The target is a CMP/dCMP-type deaminase domain-containing protein from Dikarya.

Target sequence: MTVKSDIAVPSSSSSSSQQQQQQQQQRDSDTAYRRDPVTLSGGHSPSTLLRTFLTTTLSRIVPLTQAGVNSGAKVFGAAIFDKHNSDSGLLKEVTVGTNTETASPLLHGEIQTIQQFYAMPRSERPDAKDTVFFATHEPCSLCLSGITWGGWDNFFYLFTYEDTRDAFSIPHDIRILEEVFRVPSACAHETASDLARRPLYRAHNAFFSSYSCAELLAMIPESEDGRGELVEMWDEVRRVYGTLAEGYRESKDRGGADIPLA

Starting minibinder sequence: SLDEELTRAAERAVERLERLGRREIIAVKIRSGVYVVAGGVVVKLPNLPEEQKRRAIELFEEVARTGDSRAVEEFFRSLR

Structure prediction before any mutation:
Amino acid sequence: MTVKSDIAVPSSSSSSSQQQQQQQQQRDSDTAYRRDPVTLSGGHSPSTLLRTFLTTTLSRIVPLTQAGVNSGAKVFGAAIFDKHNSDSGLLKEVTVGTNTETASPLLHGEIQTIQQFYAMPRSERPDAKDTVFFATHEPCSLCLSGITWGGWDNFFYLFTYEDTRDAFSIPHDIRILEEVFRVPSACAHETASDLARRPLYRAHNAFFSSYSCAELLAMIPESEDGRGELVEMWDEVRRVYGTLAEGYRESKDRGGADIPLA
Amino acid sequence: SLDEELTRAAERAVERLERLGRREIIAVKIRSGVYVVAGGVVVKLPNLPEEQKRRAIELFEEVARTGDSRAVEEFFRSLR
């Protein structure tokens, strides 16, 4: 007796062919590992998370990054927050950091911040899983591994790889992922076209779940009080980072610091 | 001006709390004004009515004198 296949193949593909839409869909495709922002943050809403990140970026990270850019460092920064303590109704800051590639090419903003975290006295340092990790720019392959080895089950970021390449003129993160890590699957019939559309890393996996600030904003109802202020603050972040990026380009043009991938 | 006085008062309150290792009040200066975060509420200071600006100045000065931010936090929650 031949068993007739009645298995419905999930083929409800959208007609959209935009690469960003496909990357977003791929980042959300593994529901077995996906943990929502409320769970990841120890109970904080997307609104509280986004307010924490934007406020910290403007008040804490930008001043550090401006000083770094004046010395030839890149514009990338990060912050770590305690899940279980609050200041001003925001997650409590544990540490903030900025790119120090002028001192070592491995000291990306995230790596600098991780090192500061683990340099804290043990009596003052929460466990990594009791903290939230924020990066101003989507973490590169080095920093993805650093966040994972550092013990974080989460991270959040503001600017994408495409922003970093296109608005910041720094193509290395996306290029390294494309050239070094995007290899054909050993266990799948993947066409060249499929490979080119595959996301550059898994946003939701056995080690962590991650979200962009754009994803957080989309989770906040348009009618919610205070959302407009978040959008205005985000517009200011874009403007300030535009200025920082110009400062870095000027420093680089003057024969800036000894940075192999400037 | 009233906006300059308000900004300075907010800065003094923030400085007092920072010296105590505390961040119950956070001030962020942007081109269009100063944002203050307190009590879980974000307020753009120039947008406050004049009477509320004067009240905020008094409360910020109290924080700068005493280090007690509770009145500012409650005031900001009332603006929600």

All structures and binding effects here are computed predictions that have not been tested by experiment.

## Design 1: A27S

Problem: What would you expect from A27S, in the binder's first strand?

Solution: Expect weaker binding. A27 only grazes target S59, and with serine the binder cannot be placed reliably. So slight a contact does not explain the loss. The starting design stays.

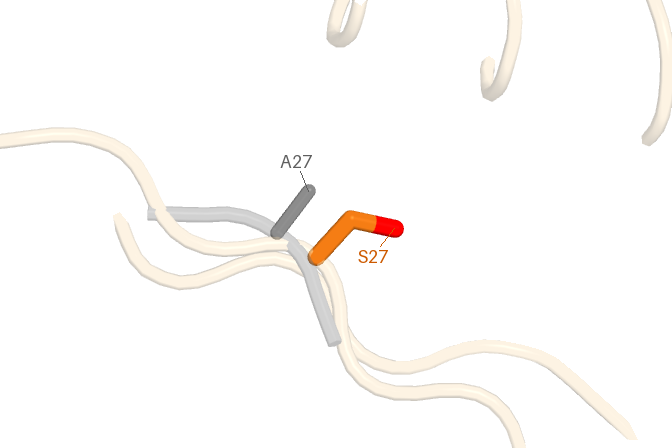
A27S overlaid on the earlier pose, with the old side chain gray and the new orange; target residues, blue elsewhere, are too distant to draw. These views use one predicted model apiece and draw its polar contacts as dashes; only those that persist from model to model count as bonds in the text.

## Design 2: R23N

Problem: Is the loop mutation R23N likely to make the binder stickier?

Solution: No, it is predicted to be less sticky. R23 forms a salt bridge with target E93, packs against R60 and D87, and makes a backbone hydrogen bond to S88. Asparagine yields no dependable pose. Losing arginine's reach and charge may outweigh any relief from repulsion by target R60. R23 stays.

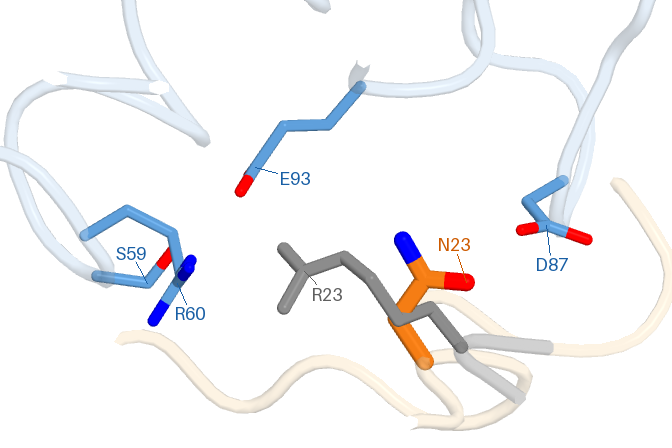
R23N beside target S59, R60, D87 and E93.

## Design 3: I26V+V42L

Problem: What does I26V+V42L, in the first and third strands, do to the strength of the complex?

Solution: It strengthens the modelled complex. Binder position 26 shifts its packing from target T55 to L90. L42 keeps valine's contact with target R51 and also reaches E229 and M233, so the longer nonpolar side chain may fill this helical surface better. Elsewhere, binder I30 gains target E232, while binder V28 loses target S59. Neither mutation can be credited alone, and both carry forward.

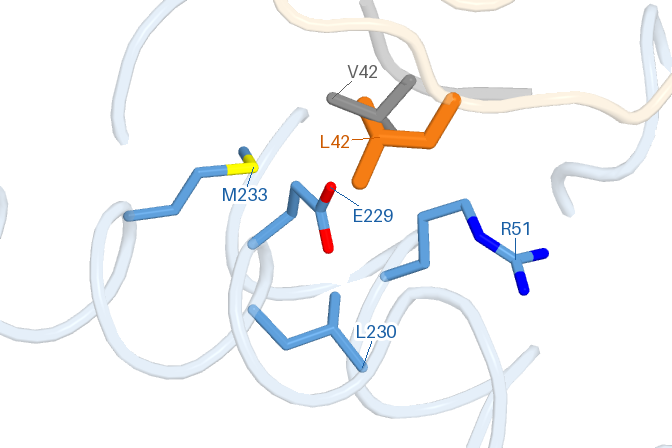
V42L among target R51, E229, L230 and M233.

## Design 4: R31W+K44I

Problem: Is complex formation favored or disfavored by R31W+K44I?

Solution: It is strongly disfavored in the prediction. Binder loop residue R31 rests against target R239 despite their like charges, and K44, in the third strand, forms a salt bridge with target E232. Isoleucine cannot keep that bridge, a plausible cost, but two mutations and an uncertain pose leave the cause open. Both are dropped.

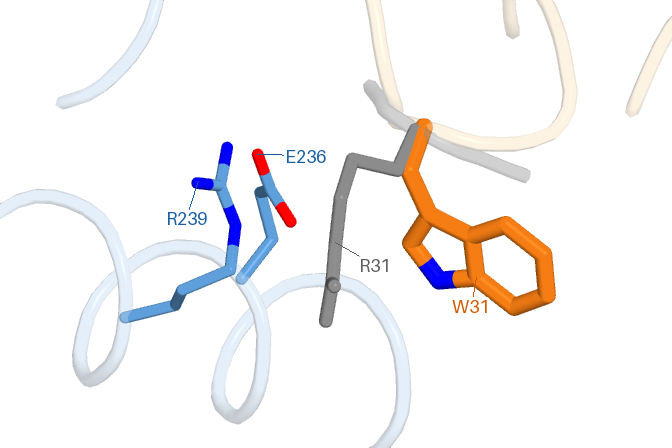
R31W overlaid on the earlier pose, near target E236 and R239.

## Design 5: V26D+R31K

Problem: Is V26D+R31K neutral as far as binding goes?

Solution: No, it is predicted to be detrimental, and no clear binding arrangement emerges. Aspartate puts a charge where V26 meets nonpolar target L90, and it generally suits strands poorly. Lysine preserves the positive charge near target R239. V26D seems the likelier cause, though it is not isolated. Neither is kept.

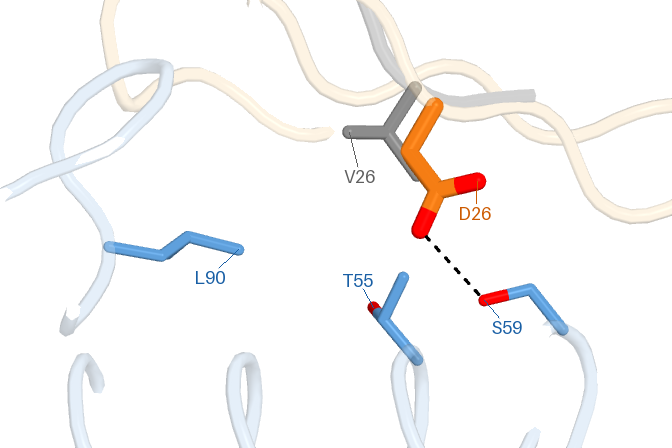
V26D beside target T55, S59 and L90.

## Design 6: L42K

Problem: How does predicted affinity change with L42K?

Solution: Predicted affinity falls sharply. L42 lies against target R51, E229 and M233, whereas the lysine variant has no trustworthy pose. Although lysine might pair with E229, its charge would also approach R51 and nonpolar M233, which probably suit leucine better. L42 stays.

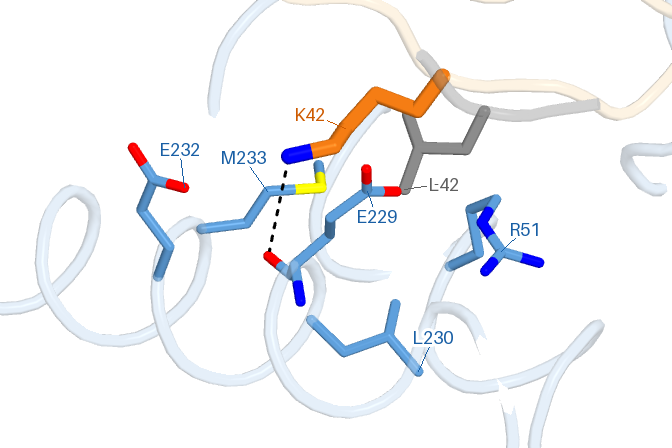
L42K among target R51, E229, L230, E232 and M233.

## Design 7: I30V

Problem: What would you expect from I30V, in the first strand?

Solution: Expect much stronger binding. Isoleucine touches target E232 and E236, while valine keeps only E236. Binder S32 switches its hydrogen bond from target E232 to E236, and binder Y35 loses its packing with target E229 and its hydrogen bond to E232. A smaller side chain may let the neighboring loop settle better, but the contacts do not explain so large a gain. I30V joins the best design so far.

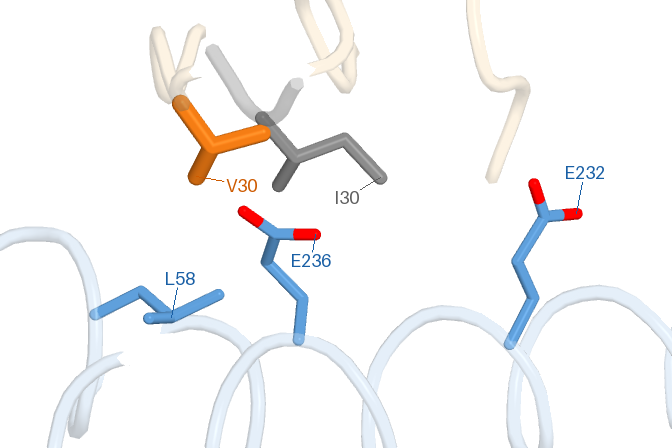
I30V beside target L58, E232 and E236.

## Design 8: V30R

Problem: Is V30R likely to make the binder stickier?

Solution: No, it is predicted to be far less sticky. Arginine keeps the packing against target E236 and adds a salt bridge to it. Binder R23 gains contact with target D87, but binder E24 loses its backbone hydrogen bond to target S88. Accommodating the bulk may disturb the interface more than the bridge repays. V30 stays.

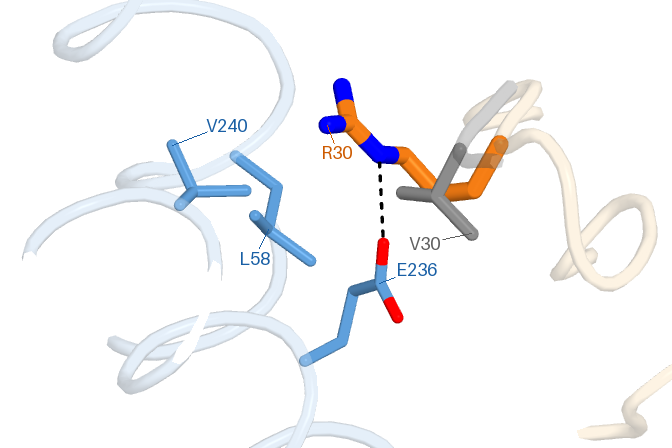
V30R beside target L58, E236 and V240.

## Design 9: Y35F

Problem: What does Y35F, in the second strand, do to the strength of the complex?

Solution: It is predicted to strengthen it. In the best design so far, Y35 contacts target M233 but no longer hydrogen bonds to E232. Phenylalanine lies against E232, M233 and E236. Removing an apparently unused hydroxyl may let the ring nestle along the methionine and the glutamates' carbon chains. Y35F carries forward.

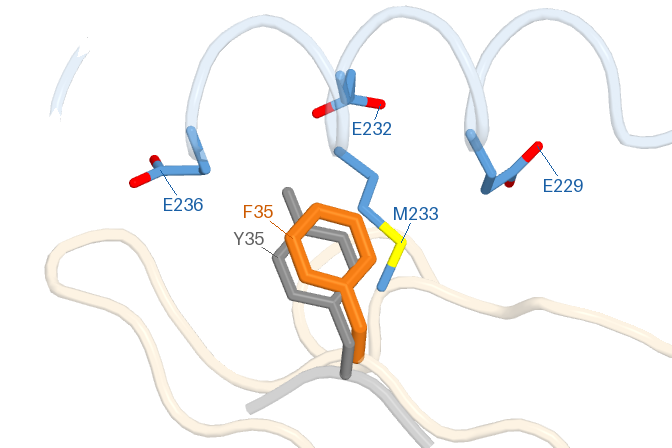
Y35F against target E229, E232, M233 and E236.

## Design 10: R80E

Problem: Is complex formation favored or disfavored by R80E, at the binder's C-terminus?

Solution: Neither, as predicted binding is about the same. Arginine just brushes target D225, and glutamate packs against it. Tolerance of a charge reversal suggests that this contact matters little. R80 stays.

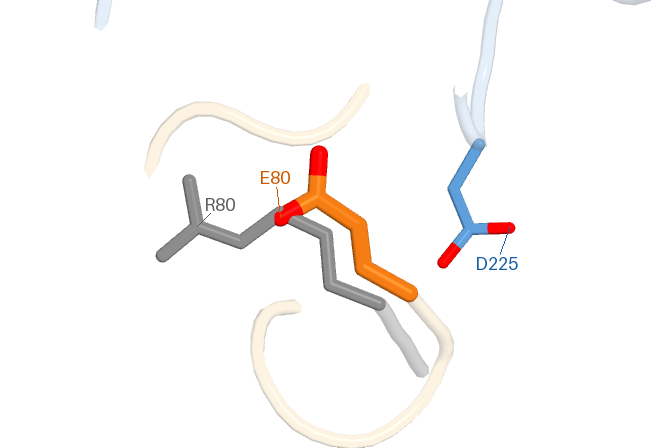
R80E beside target D225.

## Design 11: E24D+L42E

Problem: Is E24D+L42E a neutral change for binding?

Solution: No, it is computed to be highly detrimental, leaving the pose unresolved. Binder loop residue E24 makes a backbone hydrogen bond to target S88, which aspartate could in principle retain. L42E brings negative charge beside target E229, where leucine also contacts R51, L230 and M233. That is the likelier problem, although the effects are not separated. Both are dropped.

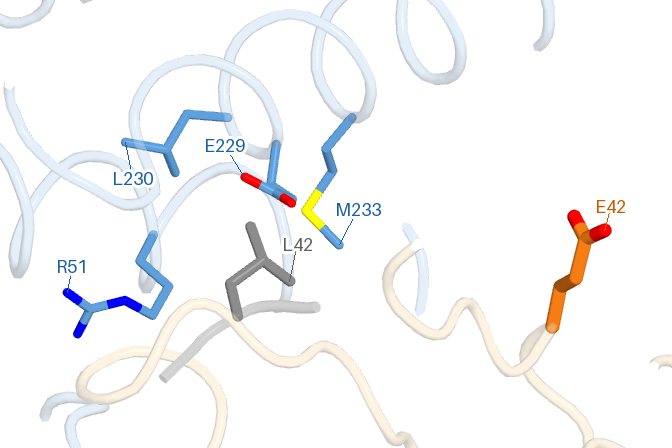
L42E overlaid on the earlier pose, among target R51, E229, L230 and M233.

## Design 12: V30K+L42K

Problem: Describe the change in predicted affinity from V30K+L42K.

Solution: Predicted affinity drops steeply, with no convincing placement of the binder. Long, charged side chains replace V30 against target E236 and L42 against the patch around target M233. As with V30R and L42K individually, nearby acidic residues seem insufficient reason to give up nonpolar packing. Neither lysine is kept.

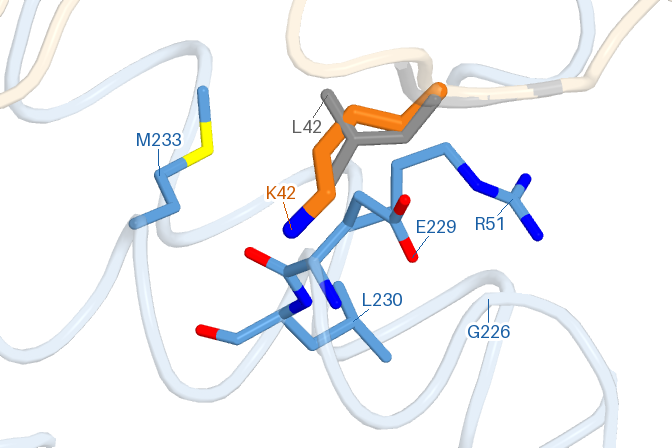
L42K overlaid on the earlier pose, among target R51, G226, E229, L230 and M233.

## Design 13: V37Y

Problem: What would you expect from V37Y, in the second strand?

Solution: Expect weaker binding. Valine touches target R51, S88 and L90. Tyrosine instead contacts R51 and G89 and hydrogen bonds to R51. Binder R23, V28 and V30 gain contacts, but binder G40 loses its backbone hydrogen bond with target S88, and binder L42 loses target R51. The large ring may pry apart a close fit. V37 stays.

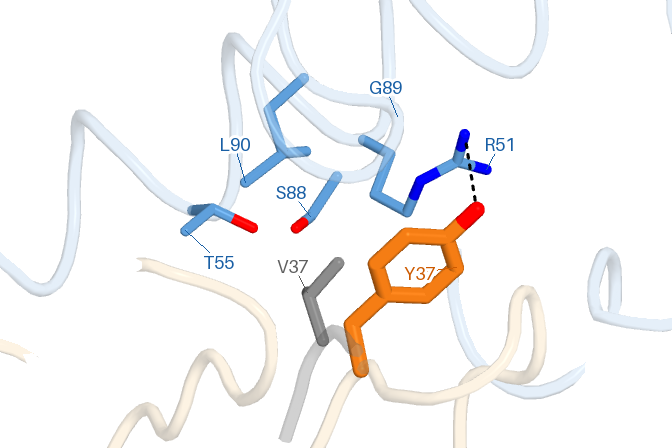
V37Y among target R51, T55, S88, G89 and L90.

## Design 14: R31W+G40P

Problem: Is R31W+G40P, in the binder's loops, likely to make it stickier?

Solution: No, the modelled binder is less sticky. W31 keeps contact with target R239 without the charge repulsion. P40, which has no amide hydrogen, trades glycine's backbone bond with target S88 for one to R51. Binder G39 takes over the S88 bond and binder R23 gains target D87, but binder L42 loses target R51. Proline may distort the loop, though either mutation could be responsible. Both are dropped.

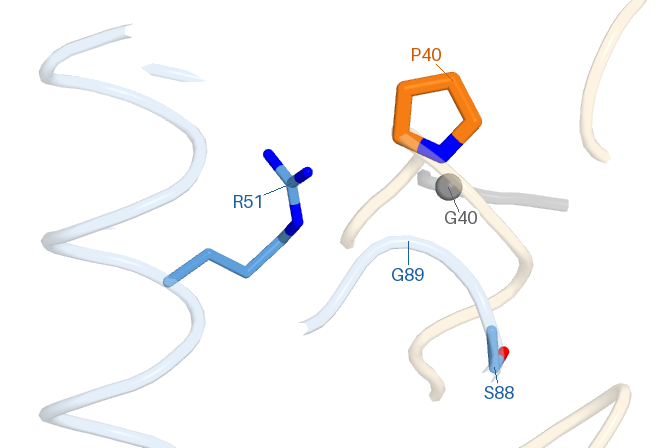
G40P beside target R51, S88 and G89.

## Design 15: G40F+L42M

Problem: What does G40F+L42M do to the strength of the complex?

Solution: It greatly weakens the predicted complex, whose geometry becomes uncertain. Phenylalanine may crowd the loop where G40 bonds with target S88, and flexible methionine may fit target R51, E229, L230 and M233 less snugly than leucine. Their shares are unknown, and neither is kept.

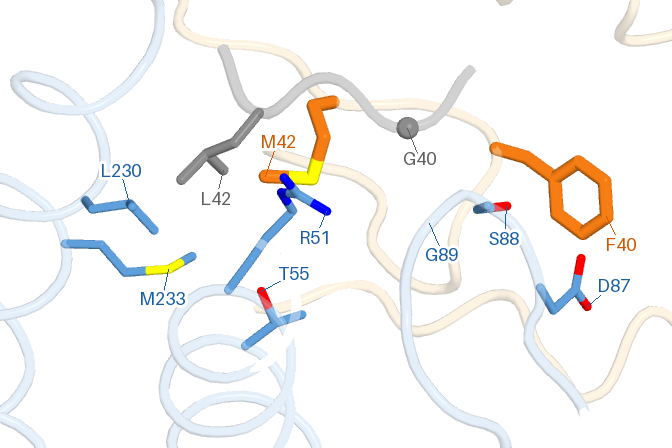
G40F+L42M overlaid on the earlier pose, with target R51, T55, D87, S88, G89, L230 and M233.

## What the predictions favor

The best design overall is design 9, carrying I26V+I30V+Y35F+V42L. It is predicted to bind far better than the start, with a confidently modelled interface.

Final sequence: SLDEELTRAAERAVERLERLGRREIVAVKVRSGVFVVAGGVLVKLPNLPEEQKRRAIELFEEVARTGDSRAVEEFFRSLR

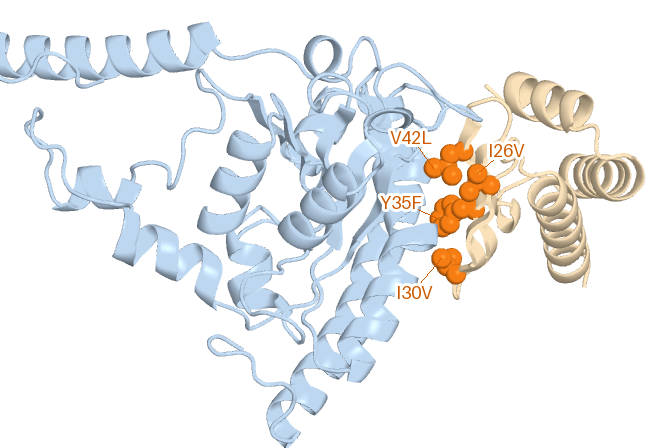
The final complex, with the target pale blue, the binder pale orange and the mutated side chains as orange spheres.

The predictions favor a closely fitted, nonpolar face on the binder's strands. Valines at 26, 28, 30 and 37 meet target L90, L58 and S59, E236, and the patch around R51, respectively. Phenylalanine at 35 and leucine at 42 cover target M233 and its neighbors.

Polar contacts frame this face. Binder E24 and G40 make backbone hydrogen bonds to target S88, binder S32 hydrogen bonds to target E236, and binder K44 and N47 engage target E232. Arginine is favored over asparagine at binder position 23, and alanine over serine at 27.

The predictions argue against long, charged side chains at binder positions 30 and 42 and a bulky ring at 37. Less certainly, since the evidence comes from paired mutations, they discourage a charge at 26 or replacing G40 or K44. Even beside this target's acidic helix, they favor a snug fit over an added salt bridge.